# A nanobody against a helical face of ClpS

The nanobody covers a largely helical surface of cyanobacterial ClpS, the adapter protein of the ATP-dependent Clp protease. Methionines and other nonpolar side chains lie here alongside acidic ones.

Target sequence: MSTSISTIEKPSVSTVRKIAPRYRVLLHNDDFNSMEYVVEALIETVPSLTAPQAIDIMMQTHNTGIGLVIVCEMEHAEFYCEGLKGKGLTSTIEPEE

Starting nanobody: QVQLQESGGGLVQPGGSLRLSCAASGSISGITALGWYRQPPGKQREWVATILRRSTTFYADSVKGRFAISRDNAKNTVYLQMNDLKPEDTAVYYCNAKRSSLESWGQGTQVTVSS

Folding the sequences together gives this model.
């Protein structure tokens, strides 16, 4: 029932469109952790983030209540989410689509 | 809102050093992140270094061990000490400040590393 990323698709069906589903890893605002700690936790947990990216995520989380950490496959999203929670942050995942 | 002005750029030989300064128009003690970016000739602007309010620092891999960012809150100034300079460090260097949802950029200072 997933839609579309796969406008490239073709024949049939199942095989091509079984692209692994993607999940958003979200960070939720908290009033307990310092901004520096949040940035460090993001970089340690998600190695593909650069410091400017982690700072932008931290600032968006602070300003709007939610920041998008990364979009990735379910197993990686669960790993990152659990890593962030293990560092005392509030994190969830949700399907991209 | 803070205005930023870079200085200290110039022509230097490979292996040499320069220190860039970024003077802010107001207090930097409350600014979440201060940083340096650079734009090499014909390329997109790239991140170089960032210092957070409590002085935690981060560096791009290409400059680690050679560059050092620091801040002097009393002078409202951010510095970039650049050592062991290489031709590939040639770029316009920009100071950046991030506060809440606001981002400020300086006008840039040219660094040229050439024999």
């Amino acid at each position: 029932m997933s839609t579309s990323i796969s406008t490239i698709e073709k024949p049939s069906v199942s095989t091509v469109r079984k692209i692994a589903p993607r999940y958003r890893v979200l960070l939720h605002n908290d009033d307990f952790n310092s901004m520096e700690y949040v940035v460090e936790a993001l970089i340690e947990t998600v190695p593909s983030l650069t410091a400017p990216q982690a700072i932008d995520i931290m600032m968006q989380t602070h300003n709007t209540g939610i920041g998008l950490v990364i979009v990735c496959e379910m197993e990686h999203a669960e790993f990152y989410c659990e890593g962030l929670k293990g560092k005392g942050l509030t994190s969830t995942i949700e399907p991209e689509e | 809102q803070v205005q930023l002005q870079e200085s200290g750029g110039g022509l230097v030989q490979p292996g040499g050093s320069l220190r860039l300064s970024c003077a802010a128009s107001g207090s930097i003690s409350g600014i979440t992140a201060l940083g340096w970016y650079r734009q090499p000739p014909g390329k997109q602007r790239e991140w170089v270094a960032t210092i957070l309010r409590r002085s935690t620092t981060f560096y791009a891999d290409s400059v680690k061990g050679r560059f050092a960012i620091s801040r002097d809150n009393a002078k409202n100034t951010v510095y970039l000490q650049m050592n062991d300079l290489k031709p590939e460090d040639t770029a316009v260097y920009y100071c950046n400040a991030k506060r809440s949802s606001l981002e400020s950029w300086g006008q840039g200072t040219q660094v040229t590393v050439s024999s």

All structures and outcomes here are computed predictions, and none comes from an experiment. Numbering is sequential along each chain and follows no antibody scheme.

Initially, binder Ala33, Thr50 and Leu52 surround target Ile55. Binder Trp47 rests against target Ala51 and Pro52, binder Phe58 covers target Val39, Ile43 and Ala51, and binder Lys98 forms a salt bridge with target Asp56. Each nanobody mutant derives from the running best and is compared with it.

## 1. Positions 34 and 54

Mutating leucine 34 to methionine and arginine 54 to glutamine gives a predicted gain, and both are carried forward. Position 34 makes no persistent target contact either way. In CDR2, Gln54 stays against target Glu36 but loses arginine's backbone hydrogen bond, while binder Glu103 approaches the like-charged target Asp56. These contacts do not explain the gain.

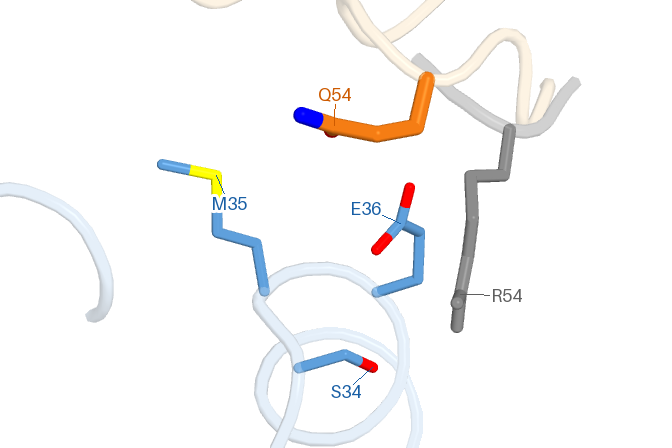
Arginine 54 to glutamine beside target Met35 and Glu36, with the old side chain gray, the new one orange and target residues blue. In every panel, a dashed line is a polar contact in that particular model; the text goes by what most predictions agree on, which may be fewer bonds.

## 2. Positions 32, 33, 54 and 98

With threonine 32 to isoleucine, alanine 33 to tryptophan, glutamine 54 to asparagine and lysine 98 to leucine, the mutant ranks far lower. It has no reliable placement. Leucine cannot keep the salt bridge to target Asp56, and tryptophan may crowd target Ile55.

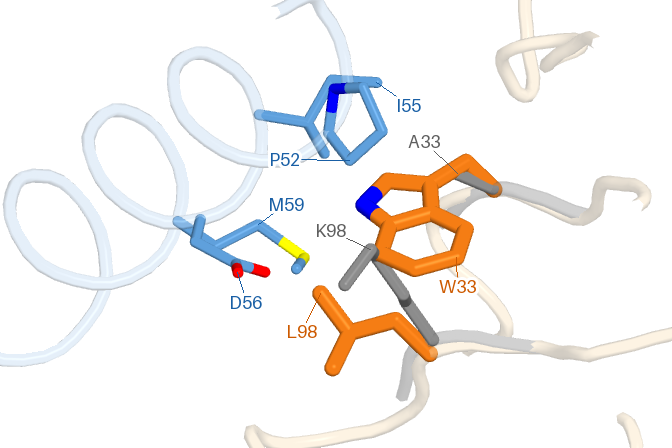
Lysine 98 to leucine and alanine 33 to tryptophan, overlaid on the earlier pose near target Ile55 and Asp56.

## 3. Position 33

Alanine 33 to valine causes a large predicted loss, leaving the binding geometry uncertain. This CDR1 alanine sits against target Ile55, where there may be too little room for a branched side chain.

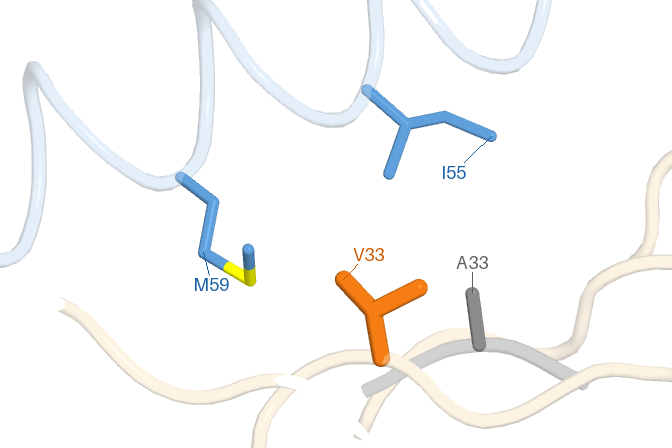
Alanine 33 to valine near target Ile55 and Met59.

## 4. Position 58

On changing phenylalanine 58 to isoleucine, the modelled interface deteriorates sharply and no dependable arrangement emerges. The ring spans target Val39, Glu40, Ile43 and Ala51 in the running best. Isoleucine is also hydrophobic, so shape or reach probably matters in this setting.

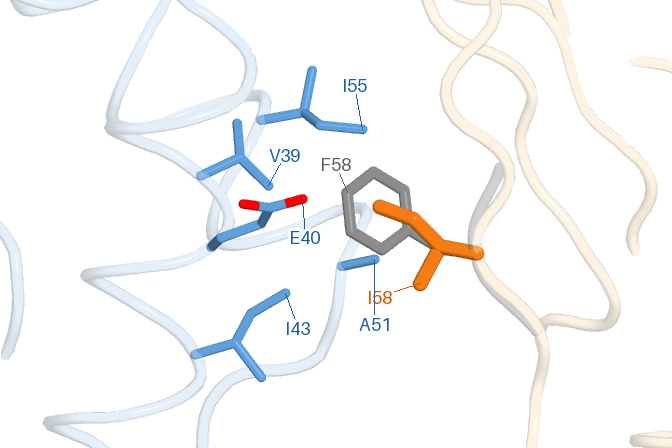
Phenylalanine 58 to isoleucine, overlaid on the earlier pose near target Val39, Ile43 and Ala51.

## 5. Positions 52, 53, 54 and 98

Leucine 52 to phenylalanine, arginine 53 to leucine, glutamine 54 to leucine and lysine 98 to asparagine together rank much lower. The complex is poorly defined. Plausible causes include extra bulk where binder Leu52 meets target Glu36 and Ile55, and removal of the charge facing target Asp56.

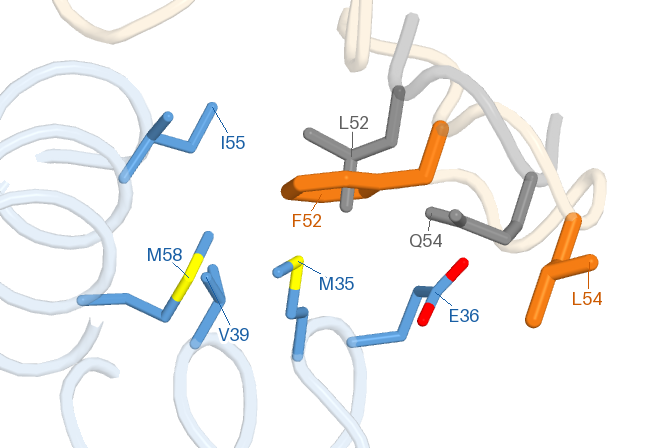
Leucine 52 to phenylalanine and glutamine 54 to leucine near target Glu36 and Ile55.

## 6. Positions 32, 52, 98 and 100

Combining threonine 32 to isoleucine, leucine 52 to phenylalanine, lysine 98 to aspartate and serine 100 to threonine brings a large predicted loss. The new contacts cannot be assigned, but aspartate would put a negative charge near target Asp56, potentially turning attraction into repulsion.

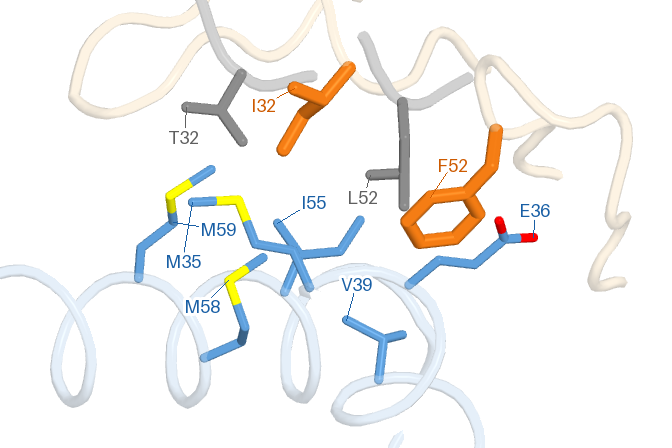
Leucine 52 to phenylalanine and threonine 32 to isoleucine near target Met35, Ile55 and Met59.

## 7. Positions 33, 52, 58 and 100

The mutant carrying alanine 33 to arginine, leucine 52 to phenylalanine, phenylalanine 58 to asparagine and serine 100 to asparagine ranks far lower. Its orientation is unresolved. Arginine may not fit beside target Ile55, and asparagine would cover target Val39 and Ile43 poorly.

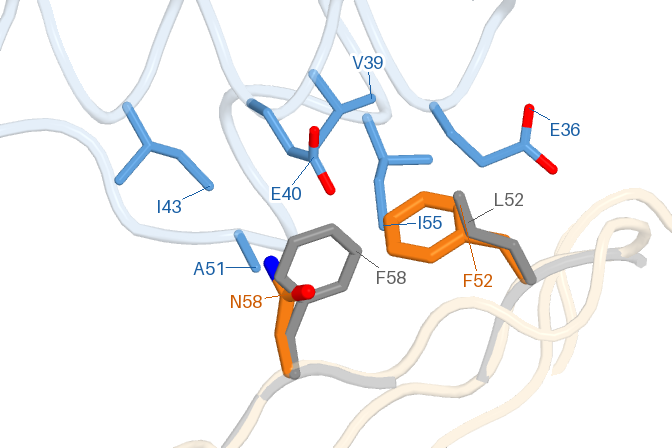
Phenylalanine 58 to asparagine and leucine 52 to phenylalanine, overlaid on the earlier pose near target Val39, Ile43 and Ile55.

## 8. Positions 52, 54, 58 and 98

After leucine 52 to methionine, glutamine 54 to proline, phenylalanine 58 to leucine and lysine 98 to threonine, the modelled interface deteriorates severely. No trustworthy complex results. The binder gives up an aromatic contact and its salt bridge to target Asp56, and proline may distort CDR2.

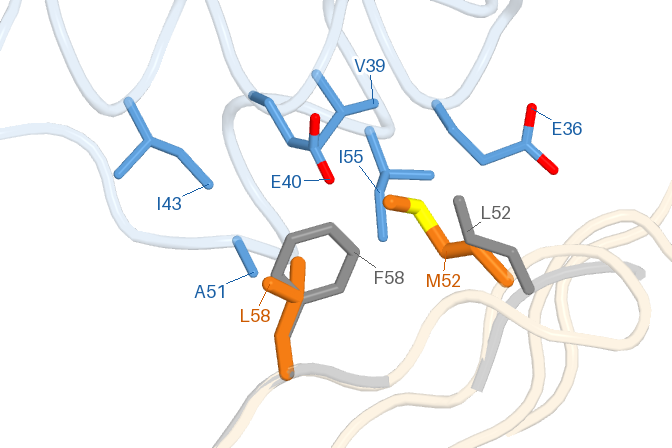
Phenylalanine 58 to leucine and leucine 52 to methionine, overlaid on the earlier pose near target Val39, Ile43 and Ile55.

## 9. Positions 54 and 100

Glutamine 54 to lysine with serine 100 to arginine yields a predicted loss. Binder Lys54 adds a backbone hydrogen bond to target Glu36, while binder Arg100, like serine, only grazes target Met59 and Asn63. The contacts offer no clear cause.

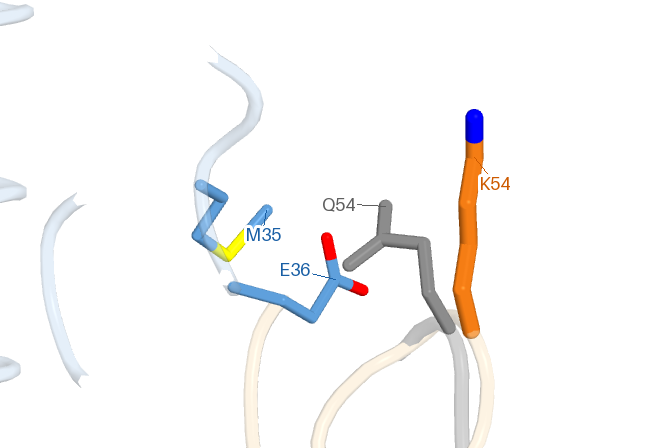
Glutamine 54 to lysine beside target Met35 and Glu36.

## 10. Positions 53 and 54

Arginine 53 to alanine and glutamine 54 to tyrosine leave the ranking essentially unchanged and are not retained. Neither new residue steadily touches ClpS, and the nanobody shifts. Binder Phe58 picks up target Glu36 and Ile55, perhaps offsetting the packing lost by binder Ala33 and Leu52.

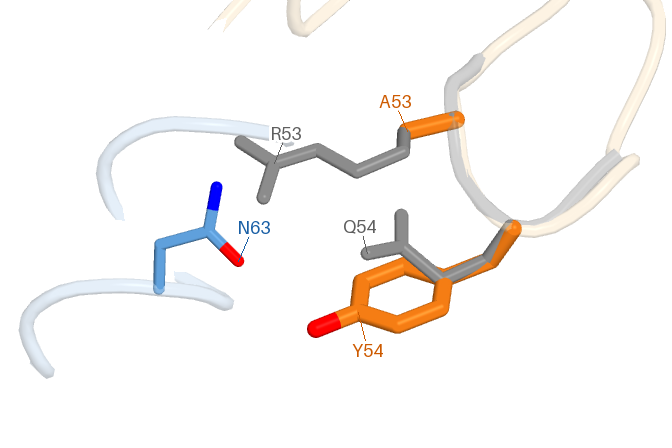
Glutamine 54 to tyrosine and arginine 53 to alanine with target Asn63, the old binder overlaid on the new pose.

## 11. Positions 32, 52, 98 and 100

Threonine 32 to alanine, leucine 52 to arginine, lysine 98 to leucine and serine 100 to valine produce a large predicted loss. The nanobody cannot be placed reliably. Introducing charge beside the nonpolar target Ile55 while removing it beside target Asp56 probably suits neither site.

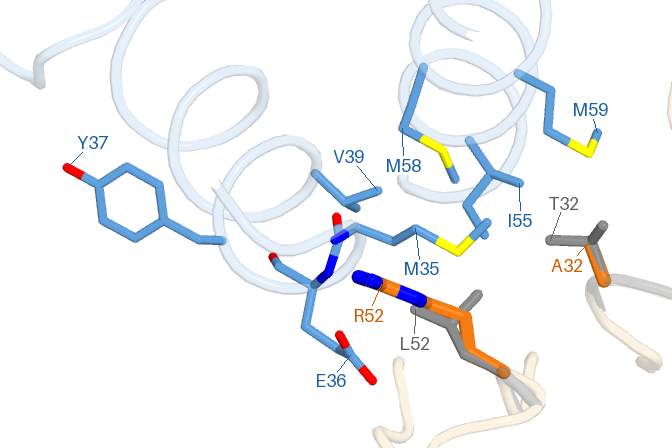
Leucine 52 to arginine and threonine 32 to alanine, overlaid on the earlier pose near target Met35, Glu36 and Ile55.

## 12. Position 52

With leucine 52 to tyrosine alone, the mutant ranks lower. It adopts a different pose: the residue leaves target Glu36 and Ile55 for target Met35, Met58, Met59 and His62, hydrogen bonding to His62 and Asn63. The ring may fit leucine's site poorly, and the new contacts apparently do not compensate.

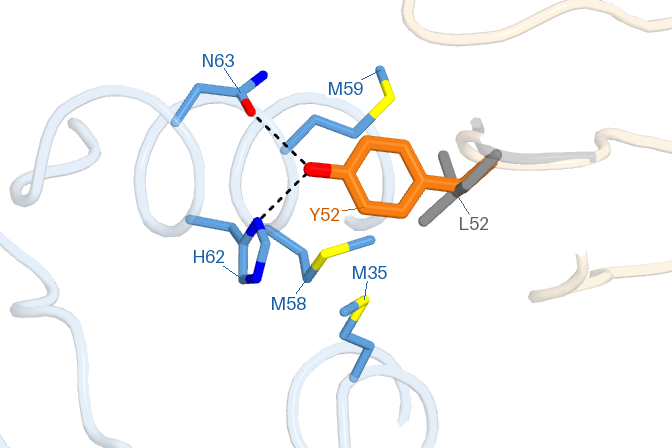
Leucine 52 to tyrosine near target Met59, His62 and Asn63, the old binder overlaid on the new pose.

## 13. Positions 50 and 100

When threonine 50 to glycine accompanies serine 100 to threonine, the modelled interface deteriorates greatly and its geometry becomes uncertain. Glycine removes a side chain lying against target Ile55 and may loosen CDR2, although its effect is not isolated.

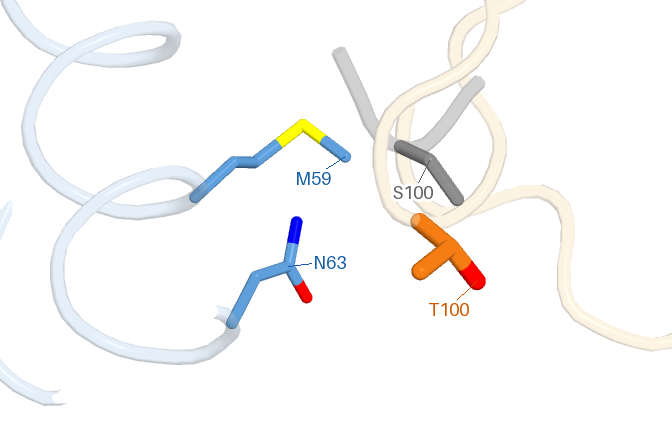
Serine 100 to threonine near target Met59 and Asn63.

## 14. Positions 32 and 100

Threonine 32 to phenylalanine with serine 100 to arginine ranks higher and becomes the running best. Where threonine meets target Met35 and Met59, the ring also reaches target Glu36, Val39, Ile55 and Met58, plausibly burying more nonpolar surface. Binder Arg100 hydrogen bonds to target His62, and binder Thr56 to target Glu40. Binder Ala33 leaves target Ile55, and binder Glu103 no longer lies near target Asp56. Arg100 makes no such bond in mutant 9, so its role seems to depend on context.

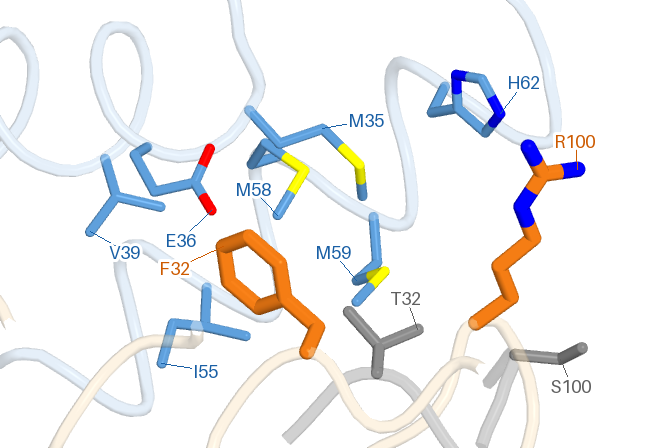
Threonine 32 to phenylalanine and serine 100 to arginine near target Met35, Ile55, Met58 and His62.

## 15. Position 98

Lysine 98 to arginine brings a predicted gain and is carried forward. Either CDR3 residue lies against target Ile55 and forms a salt bridge with target Asp56. The broader guanidinium group may offer better geometry, though the contacts show no difference.

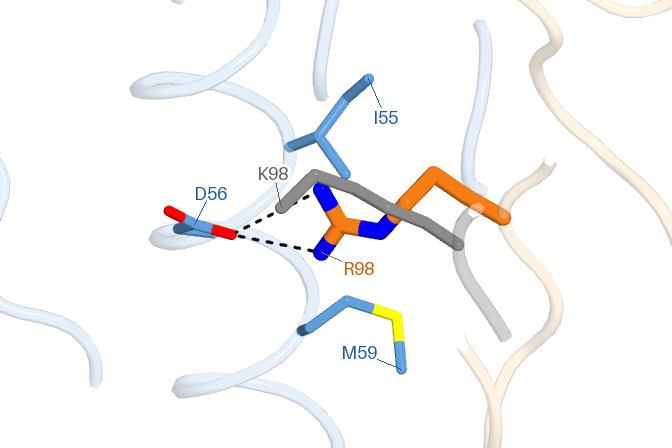
Lysine 98 to arginine beside target Ile55, Asp56 and Met59.

## 16. Positions 32, 52, 53 and 100

With phenylalanine 32 to tryptophan, leucine 52 to valine, arginine 53 to valine and arginine 100 to threonine, the modelled interface deteriorates sharply. Binder Trp32 misses target Met35, and binder Val52 loses target Glu36 and Val39. Hydrogen bonds to target His62 and Glu40 also disappear, so the cost may be cumulative.

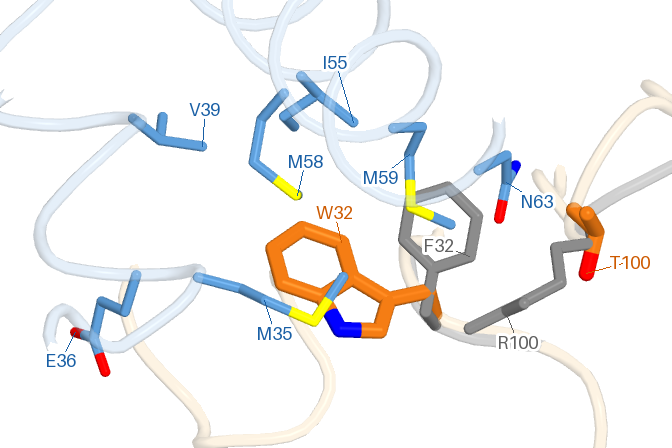
Phenylalanine 32 to tryptophan and arginine 100 to threonine near target Met35, Ile55 and Met59, the old binder overlaid on the new pose.

## 17. Positions 32 and 58

Pairing phenylalanine 32 to isoleucine with phenylalanine 58 to glycine gives a large predicted loss. Binder Ile32 touches target Glu36 instead of the methionines and Ile55, while glycine abandons target Ile43 and Ala51. Reduced hydrophobic burial is the likely cause.

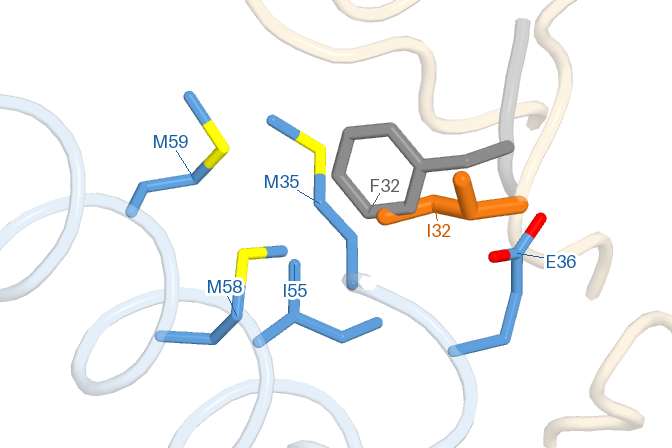
Phenylalanine 32 to isoleucine near target Met35, Glu36, Ile55 and Met58.

## 18. Positions 55, 58, 99 and 101

With serine 55 to glycine, phenylalanine 58 to threonine, arginine 99 to threonine and serine 101 to tyrosine, the modelled interface improves, and all are retained. Binder Thr58 merely brushes target Ile43 and Ala51, and the other new residues make no lasting contact.

The benefit may be indirect. Binder Gln54 now hydrogen bonds to target Glu40 and the Glu36 backbone, and framework Tyr37 meets target Pro52. Meanwhile, binder Phe32 loses target Met59, and binder Leu52 loses target Glu36.

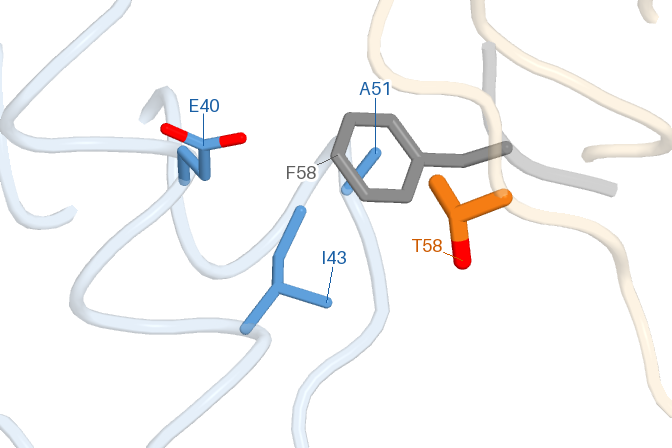
Phenylalanine 58 to threonine near target Glu40, Ile43 and Ala51.

## 19. Positions 58 and 100

Threonine 58 to tryptophan with arginine 100 to threonine ranks about level, so the running best stands. Tryptophan covers target Val39, Glu40, Ile43 and Ala51, but hydrogen bonds to target His62 and the Glu36 backbone are lost. These effects may cancel.

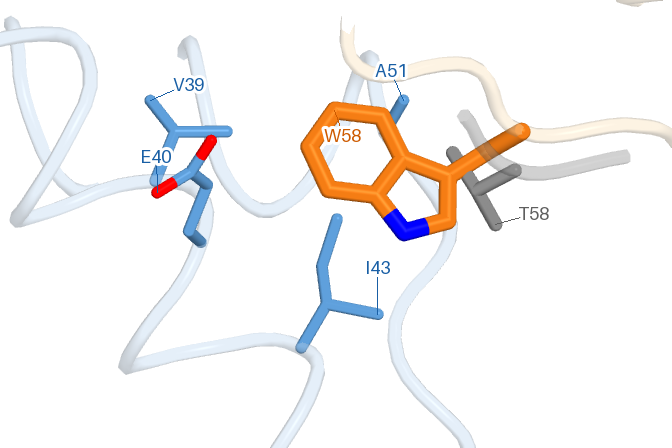
Threonine 58 to tryptophan near target Val39, Glu40, Ile43 and Ala51.

## What the predictions favor

Mutant 18, which inherits the mutations of mutants 1, 14 and 15, is the overall best. It ranks far higher than the starting nanobody, and its interface is confidently predicted.

Final nanobody: QVQLQESGGGLVQPGGSLRLSCAASGSISGIFAMGWYRQPPGKQREWVATILRQGTTTYADSVKGRFAISRDNAKNTVYLQMNDLKPEDTAVYYCNARTRYLESWGQGTQVTVSS

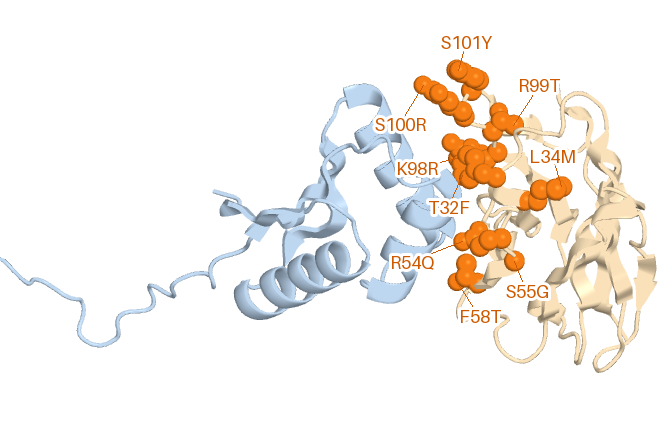
The final complex, with ClpS pale blue, the nanobody pale orange and side chains that differ from the start as orange spheres.

The predictions favor a hydrophobic centre, with binder Phe32 against target Met35, Ile55 and Met58, and binder Leu52 against target Val39. Binder Tyr37, Trp47 and Thr50 extend this packing over target Ala51 and Pro52.

Around that centre, they favor polar partners. Binder Arg53 forms a salt bridge with target Glu36, binder Gln54 and Thr56 hydrogen bond to target Glu40, and binder Arg100 to target His62. Arginine is preferred to lysine at binder position 98, although its clear contact in the final model is with target Ile55 rather than Asp56.

The predictions disfavor replacing binder Leu52 or removing the positive charge at position 98, though the latter is seen only alongside other mutations. Enlarging binder Ala33 fares poorly in the early interface. Binder position 58 depends on context: isoleucine alone causes a large predicted loss early, yet threonine is accommodated in the final design, perhaps because Phe32 and the surrounding hydrogen bonds now share the load.